Nanobody design against a Streptomyces PPM-type phosphatase domain-containing protein

Target sequence: MFADRARLLMAQVSLALAVRARPADGARHGGDVCDAVLTPAGPRLILCDVKGHGPDAAALAAAVRAFFRHTAATEADPVRVVRTLDARLSPALGTEDFVTCLLADLRPDEVRLVNCGHPPPLRAGRRLRPLAPPDPSPPLGLAPDPKLQRAPLLPDERLLLHTDGLTEARNHDGAFFPLDRNVLAALNAPTLNQALDRLLDLLHRHTGRPTTADDLTLILMQPVAAARTAPSSGLAGPGPQCPDPHGRL

Starting nanobody, numbered sequentially along its chain: QVQLVESGGGLVQAGDSLRLACAASGIIFSLIEVGWFRQAPGKEREYIARIDPGDGSTYYADSVKGRYTISRDNAKNTAYLQMNSLKPEDTANYYCAALSITLRGGIYYLGNYWGQGTQVTVSS

Structure prediction before any mutation:
């Protein structure tokens, strides 16, 4: 009891992450949202995918980011963050609109997840393991039932958050992109950048095209030693963001 | 090494004001997000205010909005929390924290750092 409280007060969480994002063919602005804020227990990341029939996907994505930044930094309970996000978004969603949502709280040796209708993140260690919620929830806008899920994430492991543009990518025969040992080998490349580049190479070979039918966002993260995260020189980086199709990152 | 040191806590009366400071060392202060947290006995830690690097955008919890002001002085590597109209329910241990986000070679490095806290006690 006392050790857990003392550890929480002194907890330090450090991680490295790389991002790749590709908007769908013909999209001016993707519907994917990724962002990070500081919480009492460490970094909190979100990955959302705005689904719907309207041309307003970019506006909804911007609203999701704004509501997340407003709520997530000052709310400790990740389940309540997602419920608040649903409540704030629901008036802006049309009858066919919804938002898949994956929220990840990073802790020492652990990740805590709230998943509402989003593709499960992949943990890459000795094996590739999808971290699917035991009680799946509908996405935001469709009466979500967000629940907390806890999973180990050890220092030598990596976690991939992704959108369905990865898993629903089809080859010319219509077969979906497989999450197999080739993906595990790619994700275990020596650096995060090499890992994502190799994963994208596998995806390109599968589809035969440099772009996908759906927006694609990949976030690969790995715990790191605290000394590697201290800024000692240089410029502040922007927070993790999904690229604008017309902007450069 | 990165260090955050809080100061300015103490015992005050309801309705008083108090100013907390968070002094940072071992880090380029202008590049970090700084937040203030508090924890009352038997309660969960509460995130109460944040100030972003760069444009200095600020965010406040509803429980303190309008009464507290967060600010930063990059020349002194210090963030401040001005607390006005204090109430007995504001009694807590107050912590500053920093989130560092650095982009190097296409990799984001995220780190968080904590101070040891300063006690604020508001008597009725």
């Amino acid at each position: 009891m006392f050790a857990d409280r003392a550890r929480l007060l002194m907890a330090q969480v450090s991680l490295a992450l790389a991002v790749r994002a590709r908007p769908a063919d013909g999209a001016r602005h993707g519907g994917d949202v990724c962002d990070a804020v500081l919480t009492p227990a460490g970094p909190r990341l979100i990955l959302c995918d705005v689904k719907g029939h309207g041309p307003d996907a970019a506006a909804l994505a911007a609203a999701v980011r704004a509501f997340f930044r407003h709520t997530a930094a000052t709310e400790a309970d990740p389940v309540r963050v997602v419920r608040t996000l649903d409540a704030r978004l629901s008036p802006a969603l049309g009858t066919e609109d919804f938002v898949t949502c994956l929220l990840a709280d990073l802790r020492p040796d652990e990740v805590r997840l709230v998943n509402c209708g989003h593709p499960p993140p992949l943990r890459a260690g000795r094996r590739l393991r999808p971290l699917a919620p035991p009680d799946p929830s509908p996405p935001l806008g469709l009466a979500p039932d967000p629940k907390l899920q806890r999973a180990p994430l050890l220092p030598d492991e990596r976690l991939l958050l992704h959108t369905d543009g990865l898993t629903e990518a089809r080859n010319h025969d219509g077969a979906f992109f497989p999450l197999d040992r080739n993906v595990l080998a790619a994700l275990n490349a020596p650096t995060l950048n090499q890992a994502l580049d190799r994963l994208l190479d596998l995806l390109h070979r599968h589809t035969g095209r440099p772009t996908t039918a759906d927006d694609l966002t990949l976030i690969l993260m790995q715990p790191v030693a605290a000394a590697r995260t201290a800024p000692s020189s240089g410029l502040a980086g922007p927070g993790p963001q999904c690229p604008d199709p017309h902007g450069r990152l | 090494q990165v260090q955050l040191v809080e100061s300015g806590g103490g015992l005050v009366q309801a309705g008083d004001s108090l100013r907390l400071a968070c002094a940072a060392s071992g880090i380029i202060f202008s590049l970090i997000e700084v937040g203030w947290f508090r924890q009352a006995p038997g309660k969960e830690r509460e995130y109460i205010a944040r100030i972003d690097p760069g444009d200095g955008s600020t965010y406040y919890a509803d429980s303190v909005k309008g009464r507290y002001t967060i600010s930063r002085d990059n020349a002194k590597n210090t963030a401040y929390l001005q607390m006005n109209s204090l109430k007995p329910e504001d009694t807590a241990n107050y912590y500053c924290a920093a989130l560092s986000i650095t982009l190097r070679g296409g990799i984001y490095y995220l780190g968080n750092y904590w101070g040891q806290g300063t006690q604020v006690t508001v008597s009725s």

All structures and binding outcomes here come from computation, and none has been measured.

1. What follows from changing the binder's S to T at position 57, in CDR2? The edit is predicted to improve binding. Neither serine nor threonine makes lasting contact with the target, so the contacts do not explain the gain. T57 joins the baseline, the best design so far, on which each step builds.

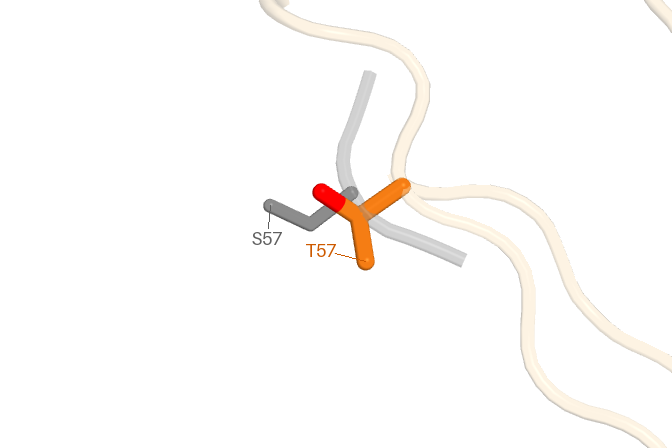
S to T at position 57, with no target residue near enough to draw; close-ups show old side chains in gray, new ones in orange and target residues in blue. In every panel, a dashed line is a polar contact in that particular model; some don't hold up in repeat predictions, and the text doesn't count them.

2. How does N to I at position 112, in CDR3, fare? It scores below the baseline. N112 pairs its backbone with that of target strand residue V13 and makes a further hydrogen bond to the same backbone. Isoleucine loses these bonds and only packs against target L38 and G42. Elsewhere, binder L103 gains a backbone bond with target L235, while binder L99 leaves target V37. Hydrophobic packing seems a poor substitute for the bonds to V13, and N112 stays.

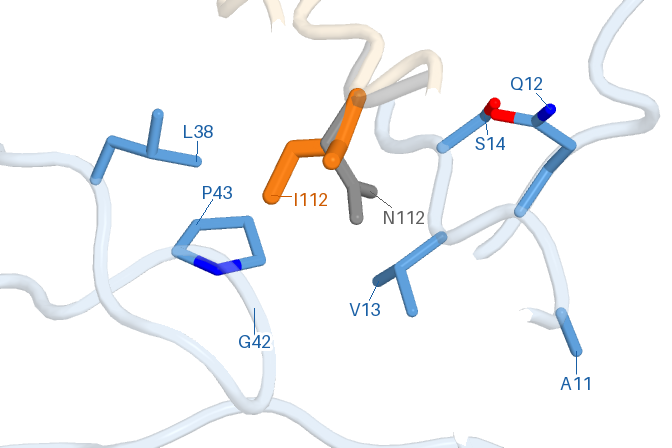
N to I at position 112, near target V13, L38 and G42.

3. What happens with L to R at position 31 in CDR1, E to V at position 33 and G to S at position 111 in CDR3? Predicted binding is improved. L31 rests against target loop residue A236; arginine keeps that contact, adds L235 and hydrogen-bonds to the backbone of G234. E33 only grazes target L38, and valine has no steady partner. G111 brushes the target, whereas serine, with its small hydroxyl-bearing side chain, hydrogen-bonds to target S14 and T229. The new bonds plausibly help, though no edit can be credited alone. All three carry forward.

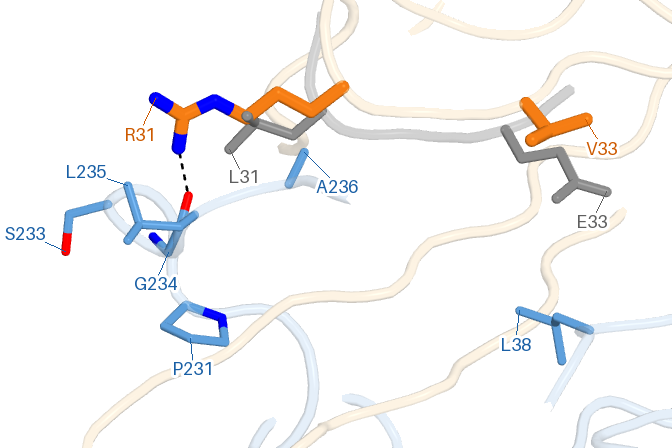
L to R at position 31 and E to V at position 33, with target L38, G234, L235 and A236.

4. What is the effect of I to T at position 28 and R to K at position 31, both in CDR1, with N to T at position 112? This variant is expected to be a weaker binder. Threonine at 28 hardly reaches target S232, where isoleucine packs, and lysine gives up arginine's bond to target G234 and its close packing. T112 keeps the bonds to target V13 but lacks those that N112 makes in this baseline to the backbones of target A11 and P40. Any of these losses could matter, and the baseline stands.

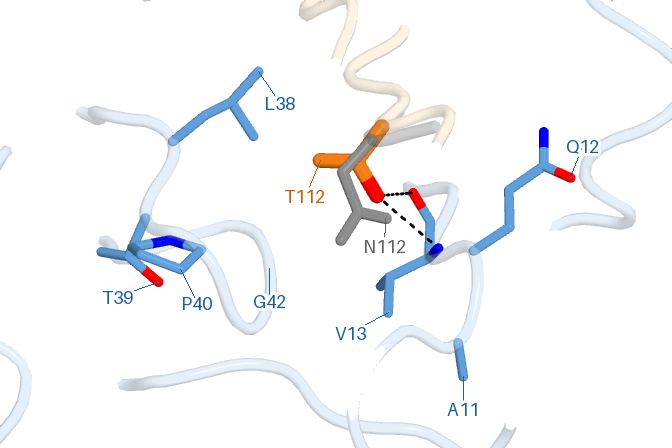
N to T at position 112, beside target A11, V13, L38 and P40.

5. Where does R to Y at position 50 in CDR2, with S to Q at position 100 and T to S at position 102 in CDR3, leave the design? It scores below the baseline. Before and after, position 50 only skims target A73 and position 100 only skims target L38. The smaller S102 loses faint contacts with target T229, P231 and L235. Binder Y47 also comes off target P40, while binder R31 gains a bond to the backbone of target S232. These modest shifts reveal no clear cause, and the edits are dropped.

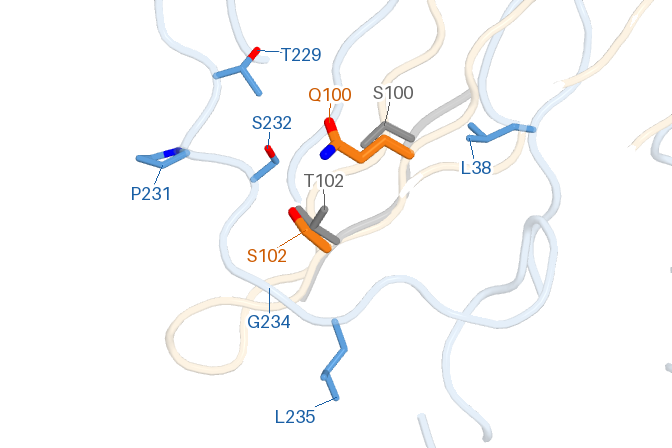
T to S at position 102 and S to Q at position 100, with target L38, T229, P231 and G234.

6. What comes of I to V at position 101, L to H at position 103 and G to K at position 106, all in CDR3? Predicted binding is sharply reduced. In the baseline, I101 packs against target L38 and G239, L103 shares a backbone bond with target L235, and G106 lies lightly against target L17, A18 and N193. The variant cannot be placed reliably, so its contacts are unknown. Lysine may crowd a spot suited to tiny, flexible glycine, but that edit is not tested alone. None is kept.

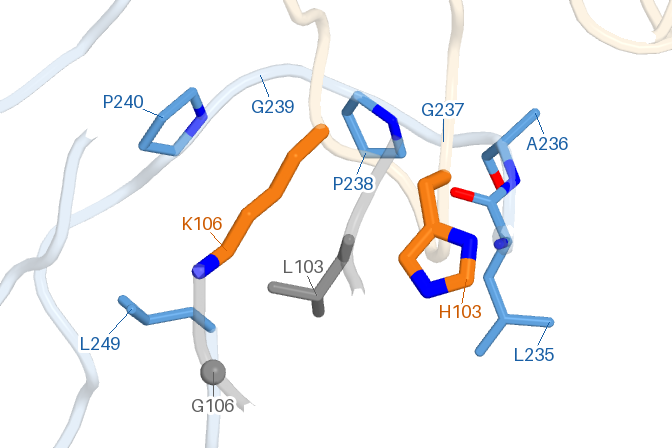
L to H at position 103 and G to K at position 106, overlaid on the earlier pose near target L235, G239 and P240.

7. How does CDR3 respond to L to Y at position 103, I to T at position 107 and N to D at position 112? The variant is expected to be a stronger binder. Y103 preserves the backbone bond with target L235. T107 still packs on target A16 and trades isoleucine's packing on L192 and N193 for a hydrogen bond to N193, a polar helix residue suited to a hydroxyl partner. D112, similar to asparagine in shape, loses the bonds to target A11 and P40 but keeps those to V13 and adds packing on L38 and P43. The pose shifts, bringing binder F37 onto target L38 and binder L99 onto target V37 and P43, while contacts with target M10 fade. The gain belongs to the set, which enters the baseline.

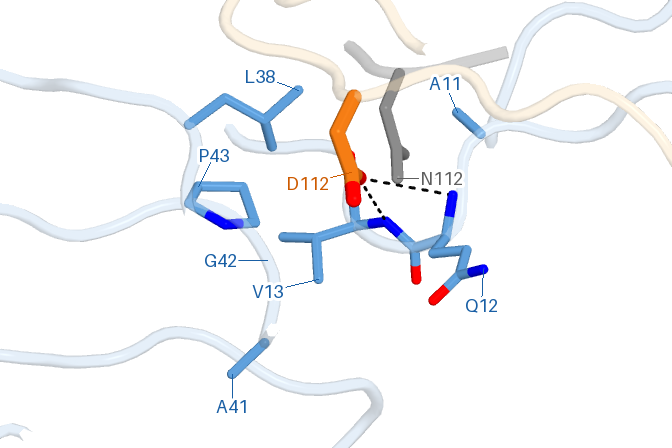
N to D at position 112, among target Q12, V13, L38 and P43.

8. What about R to E at position 50, together with L to F at position 110 and S to Q at position 111 in CDR3? These edits are predicted to impair binding severely. In the baseline, R50 hydrogen-bonds to the backbone of target helix residue R69, L110 pairs with the backbone of target L15 and packs on P43, and S111 bonds to target S14. No trustworthy pose emerges for the variant. Larger side chains at 110 and 111 may disturb the fit along the target strand, although the charge reversal at 50 could also contribute. The baseline is retained.

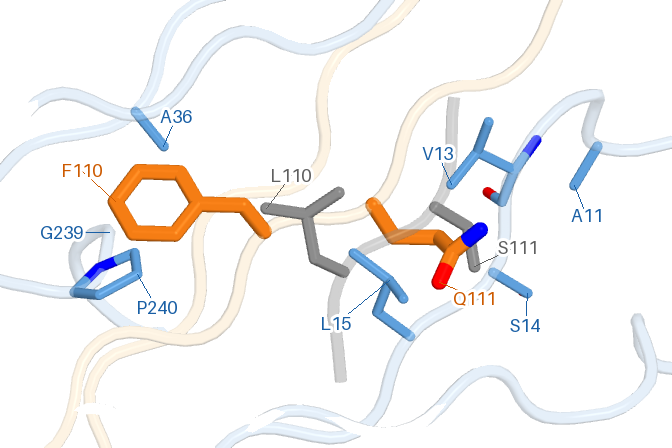
L to F at position 110 and S to Q at position 111, overlaid on the earlier pose beside target S14, L15 and A36.

9. What does L to F at position 110 do alone? It scores far below the baseline. Phenylalanine keeps the backbone bond with target L15 and packs against L15, L17, A36 and P240, yet both it and binder L99 lose target P43. The rigid ring probably fits this hydrophobic site less well than leucine, despite touching more of it. This edit could account for much of the previous step's drop, and L110 remains.

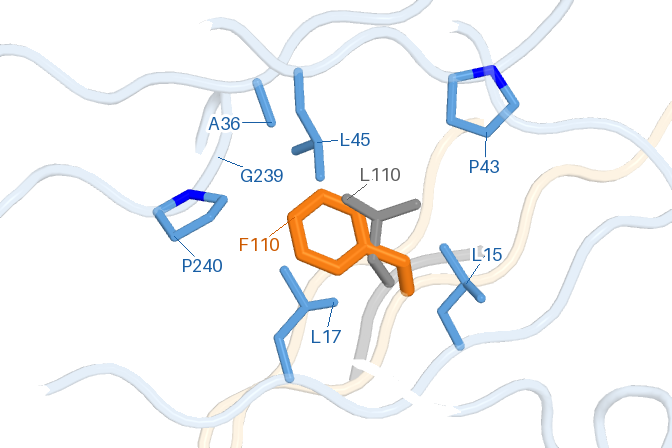
L to F at position 110, with target L15, L17, A36, P43 and P240.

10. How does the design take I to T at position 28, with L to G at position 99 and I to G at position 101 in CDR3? Predicted binding is greatly reduced. In the baseline, I28 packs on target S233, I101 just reaches target A36, and L99 covers the hydrophobic patch of target V37, L38 and P43. The variant has no dependable pose. Glycines remove side-chain packing and loosen the loop, a likely cost at 99 especially, though the effects cannot be separated. All three are discarded.

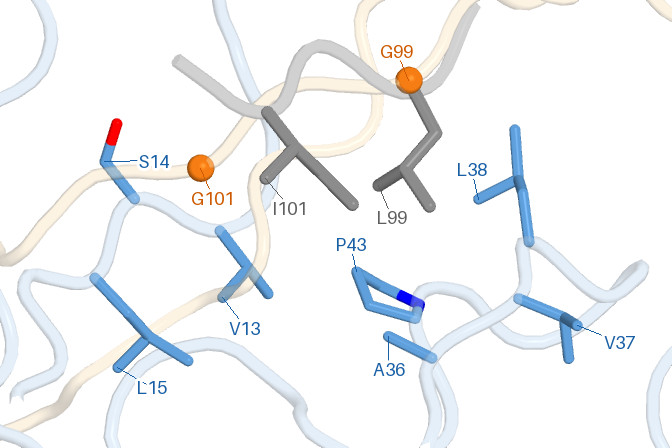
L to G at position 99 and I to G at position 101, overlaid on the earlier pose near target A36, V37, L38 and P43.

11. What results from D to E at position 112? The variant is expected to be a much weaker binder. Glutamate has the same charge and is one carbon longer, but it loses aspartate's hydrogen bonds to target V13 and merely packs on V13, L38 and G42. The pose moves: binder L99 and L110 leave target P43, and binder R50 loses its bond to target R69, despite new contacts with the target loop around G234. Side-chain length and shape appear to matter more here than charge, so D112 stays.

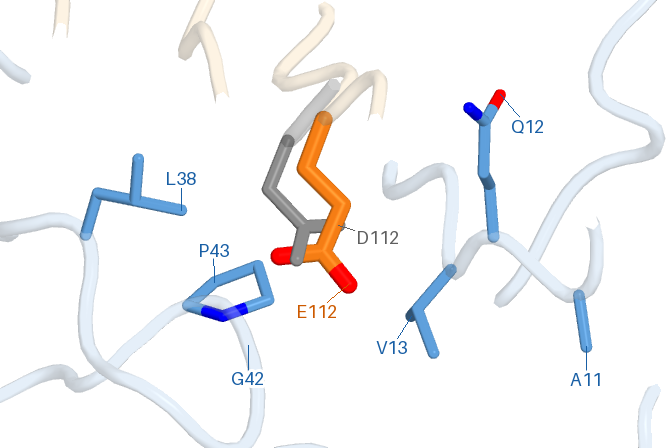
D to E at position 112, near target V13, L38, G42 and P43.

12. What is the outcome of R to K at position 31, Y to R at position 109 in CDR3 and D to T at position 112? The combination scores well below the baseline, a large drop. Position 31 has no steady contact with either residue here. Y109 packs on target A16, whereas arginine lies against target V224 instead. T112 holds the bonds to target V13 but loses packing on Q12 and P43. Binder T107 also leaves target A16, and binder L99 leaves target P43. As in step 4, bonding to V13 seems insufficient by itself, though threonine is never tested alone. The edits are set aside.

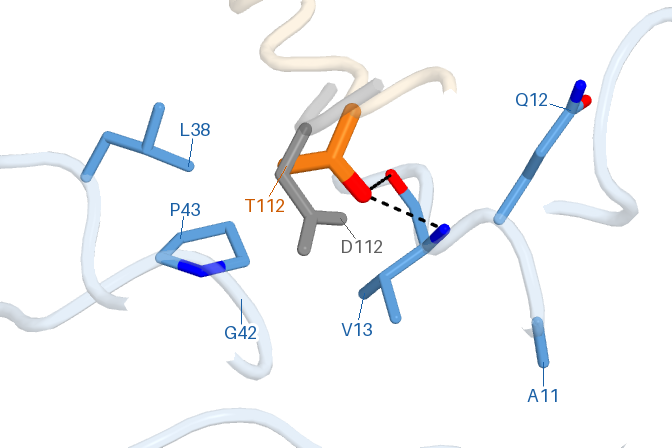
D to T at position 112, beside target Q12, V13, L38 and P43.

13. How does D to E at position 52, in CDR2, compare with the baseline? Predicted binding is improved. Neither acidic residue touches the target steadily. Elsewhere, binder Y47 gains packing on target A73, binder Y59 on target R69 and binder I101 on target P240, so any benefit is probably indirect. E52 is carried forward.

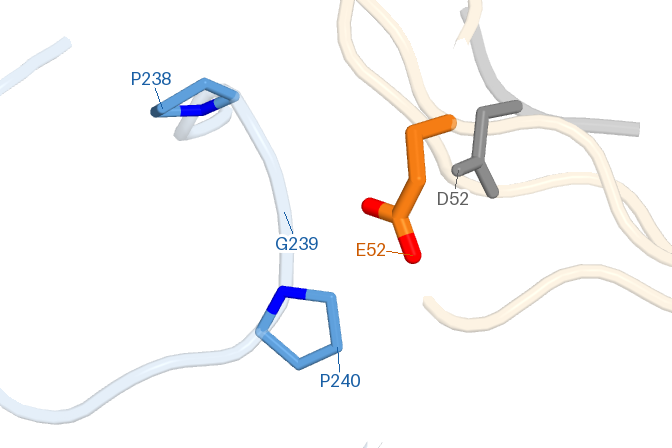
D to E at position 52, with target P238, G239 and P240.

14. What follows from E to H at position 52 and Y to I at position 59, both in CDR2, with L to E at position 110? The set is predicted to impair binding heavily. In the baseline, E52 has no steady partner, Y59 lies against target helix residues R69 and H70, and L110 pairs with target L15 and packs on P43. The variant's placement is too uncertain to read contacts from. A charge at the hydrophobic 110 site is a plausible cause, as is losing tyrosine's broad ring. None of the edits is adopted.

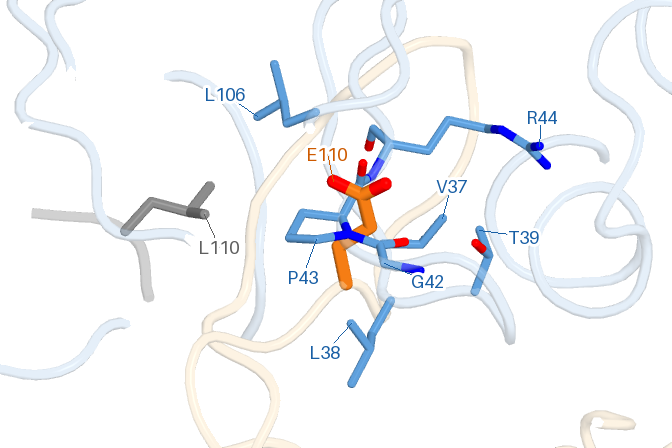
L to E at position 110, overlaid on the earlier pose near target V37, L38 and P43.

The best design is the baseline from step 13. It carries R31, V33, E52, T57, Y103, T107, S111 and D112, has a confidently modelled interface and is expected to be a far stronger binder than the starting nanobody.

Its sequence is: QVQLVESGGGLVQAGDSLRLACAASGIIFSRIVVGWFRQAPGKEREYIARIEPGDGTTYYADSVKGRYTISRDNAKNTAYLQMNSLKPEDTANYYCAALSITYRGGTYYLSDYWGQGTQVTVSS

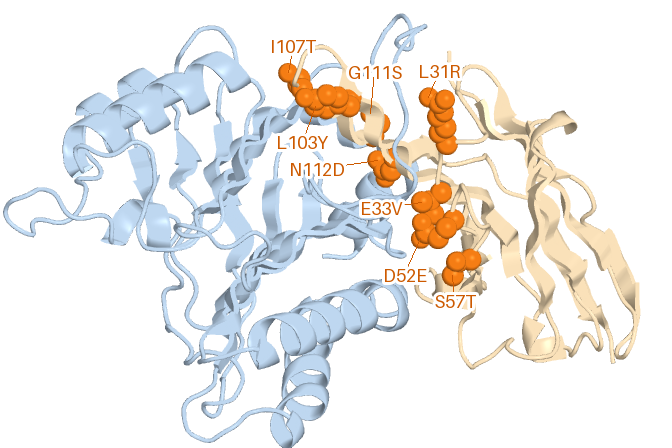
The whole final complex, with the target in pale blue, the binder in pale orange and side chains that differ from the start as orange spheres.

The predictions favor a CDR3 that runs along the target strand, with the backbones of binder Y108, L110 and D112 bonded to target L17, L15 and V13. They favor leucine at 110 and a short aspartate at 112, both reaching target P43. Small hydroxyl side chains at 107 and 111 suit target N193 and S14, although each arrives with other edits.

Around that strand, the favored design keeps binder L99 on target V37, L38 and P43, and Y109 on target A16. Framework residues F37, R45, Y47 and W114 cover target L38 to P40, while binder R50 and Y59 meet the target helix at R69 and H70. Binder T57 and E52 help in the predictions without steady contact of their own.

The clearest things to avoid are phenylalanine at 110 and glutamate or isoleucine at 112, each predicted to impair binding alone. Glycines at 99 and 101, lysine at 106, arginine at 109, glutamate at 110 and threonine at 112 are also suspect, but only on evidence from combined edits.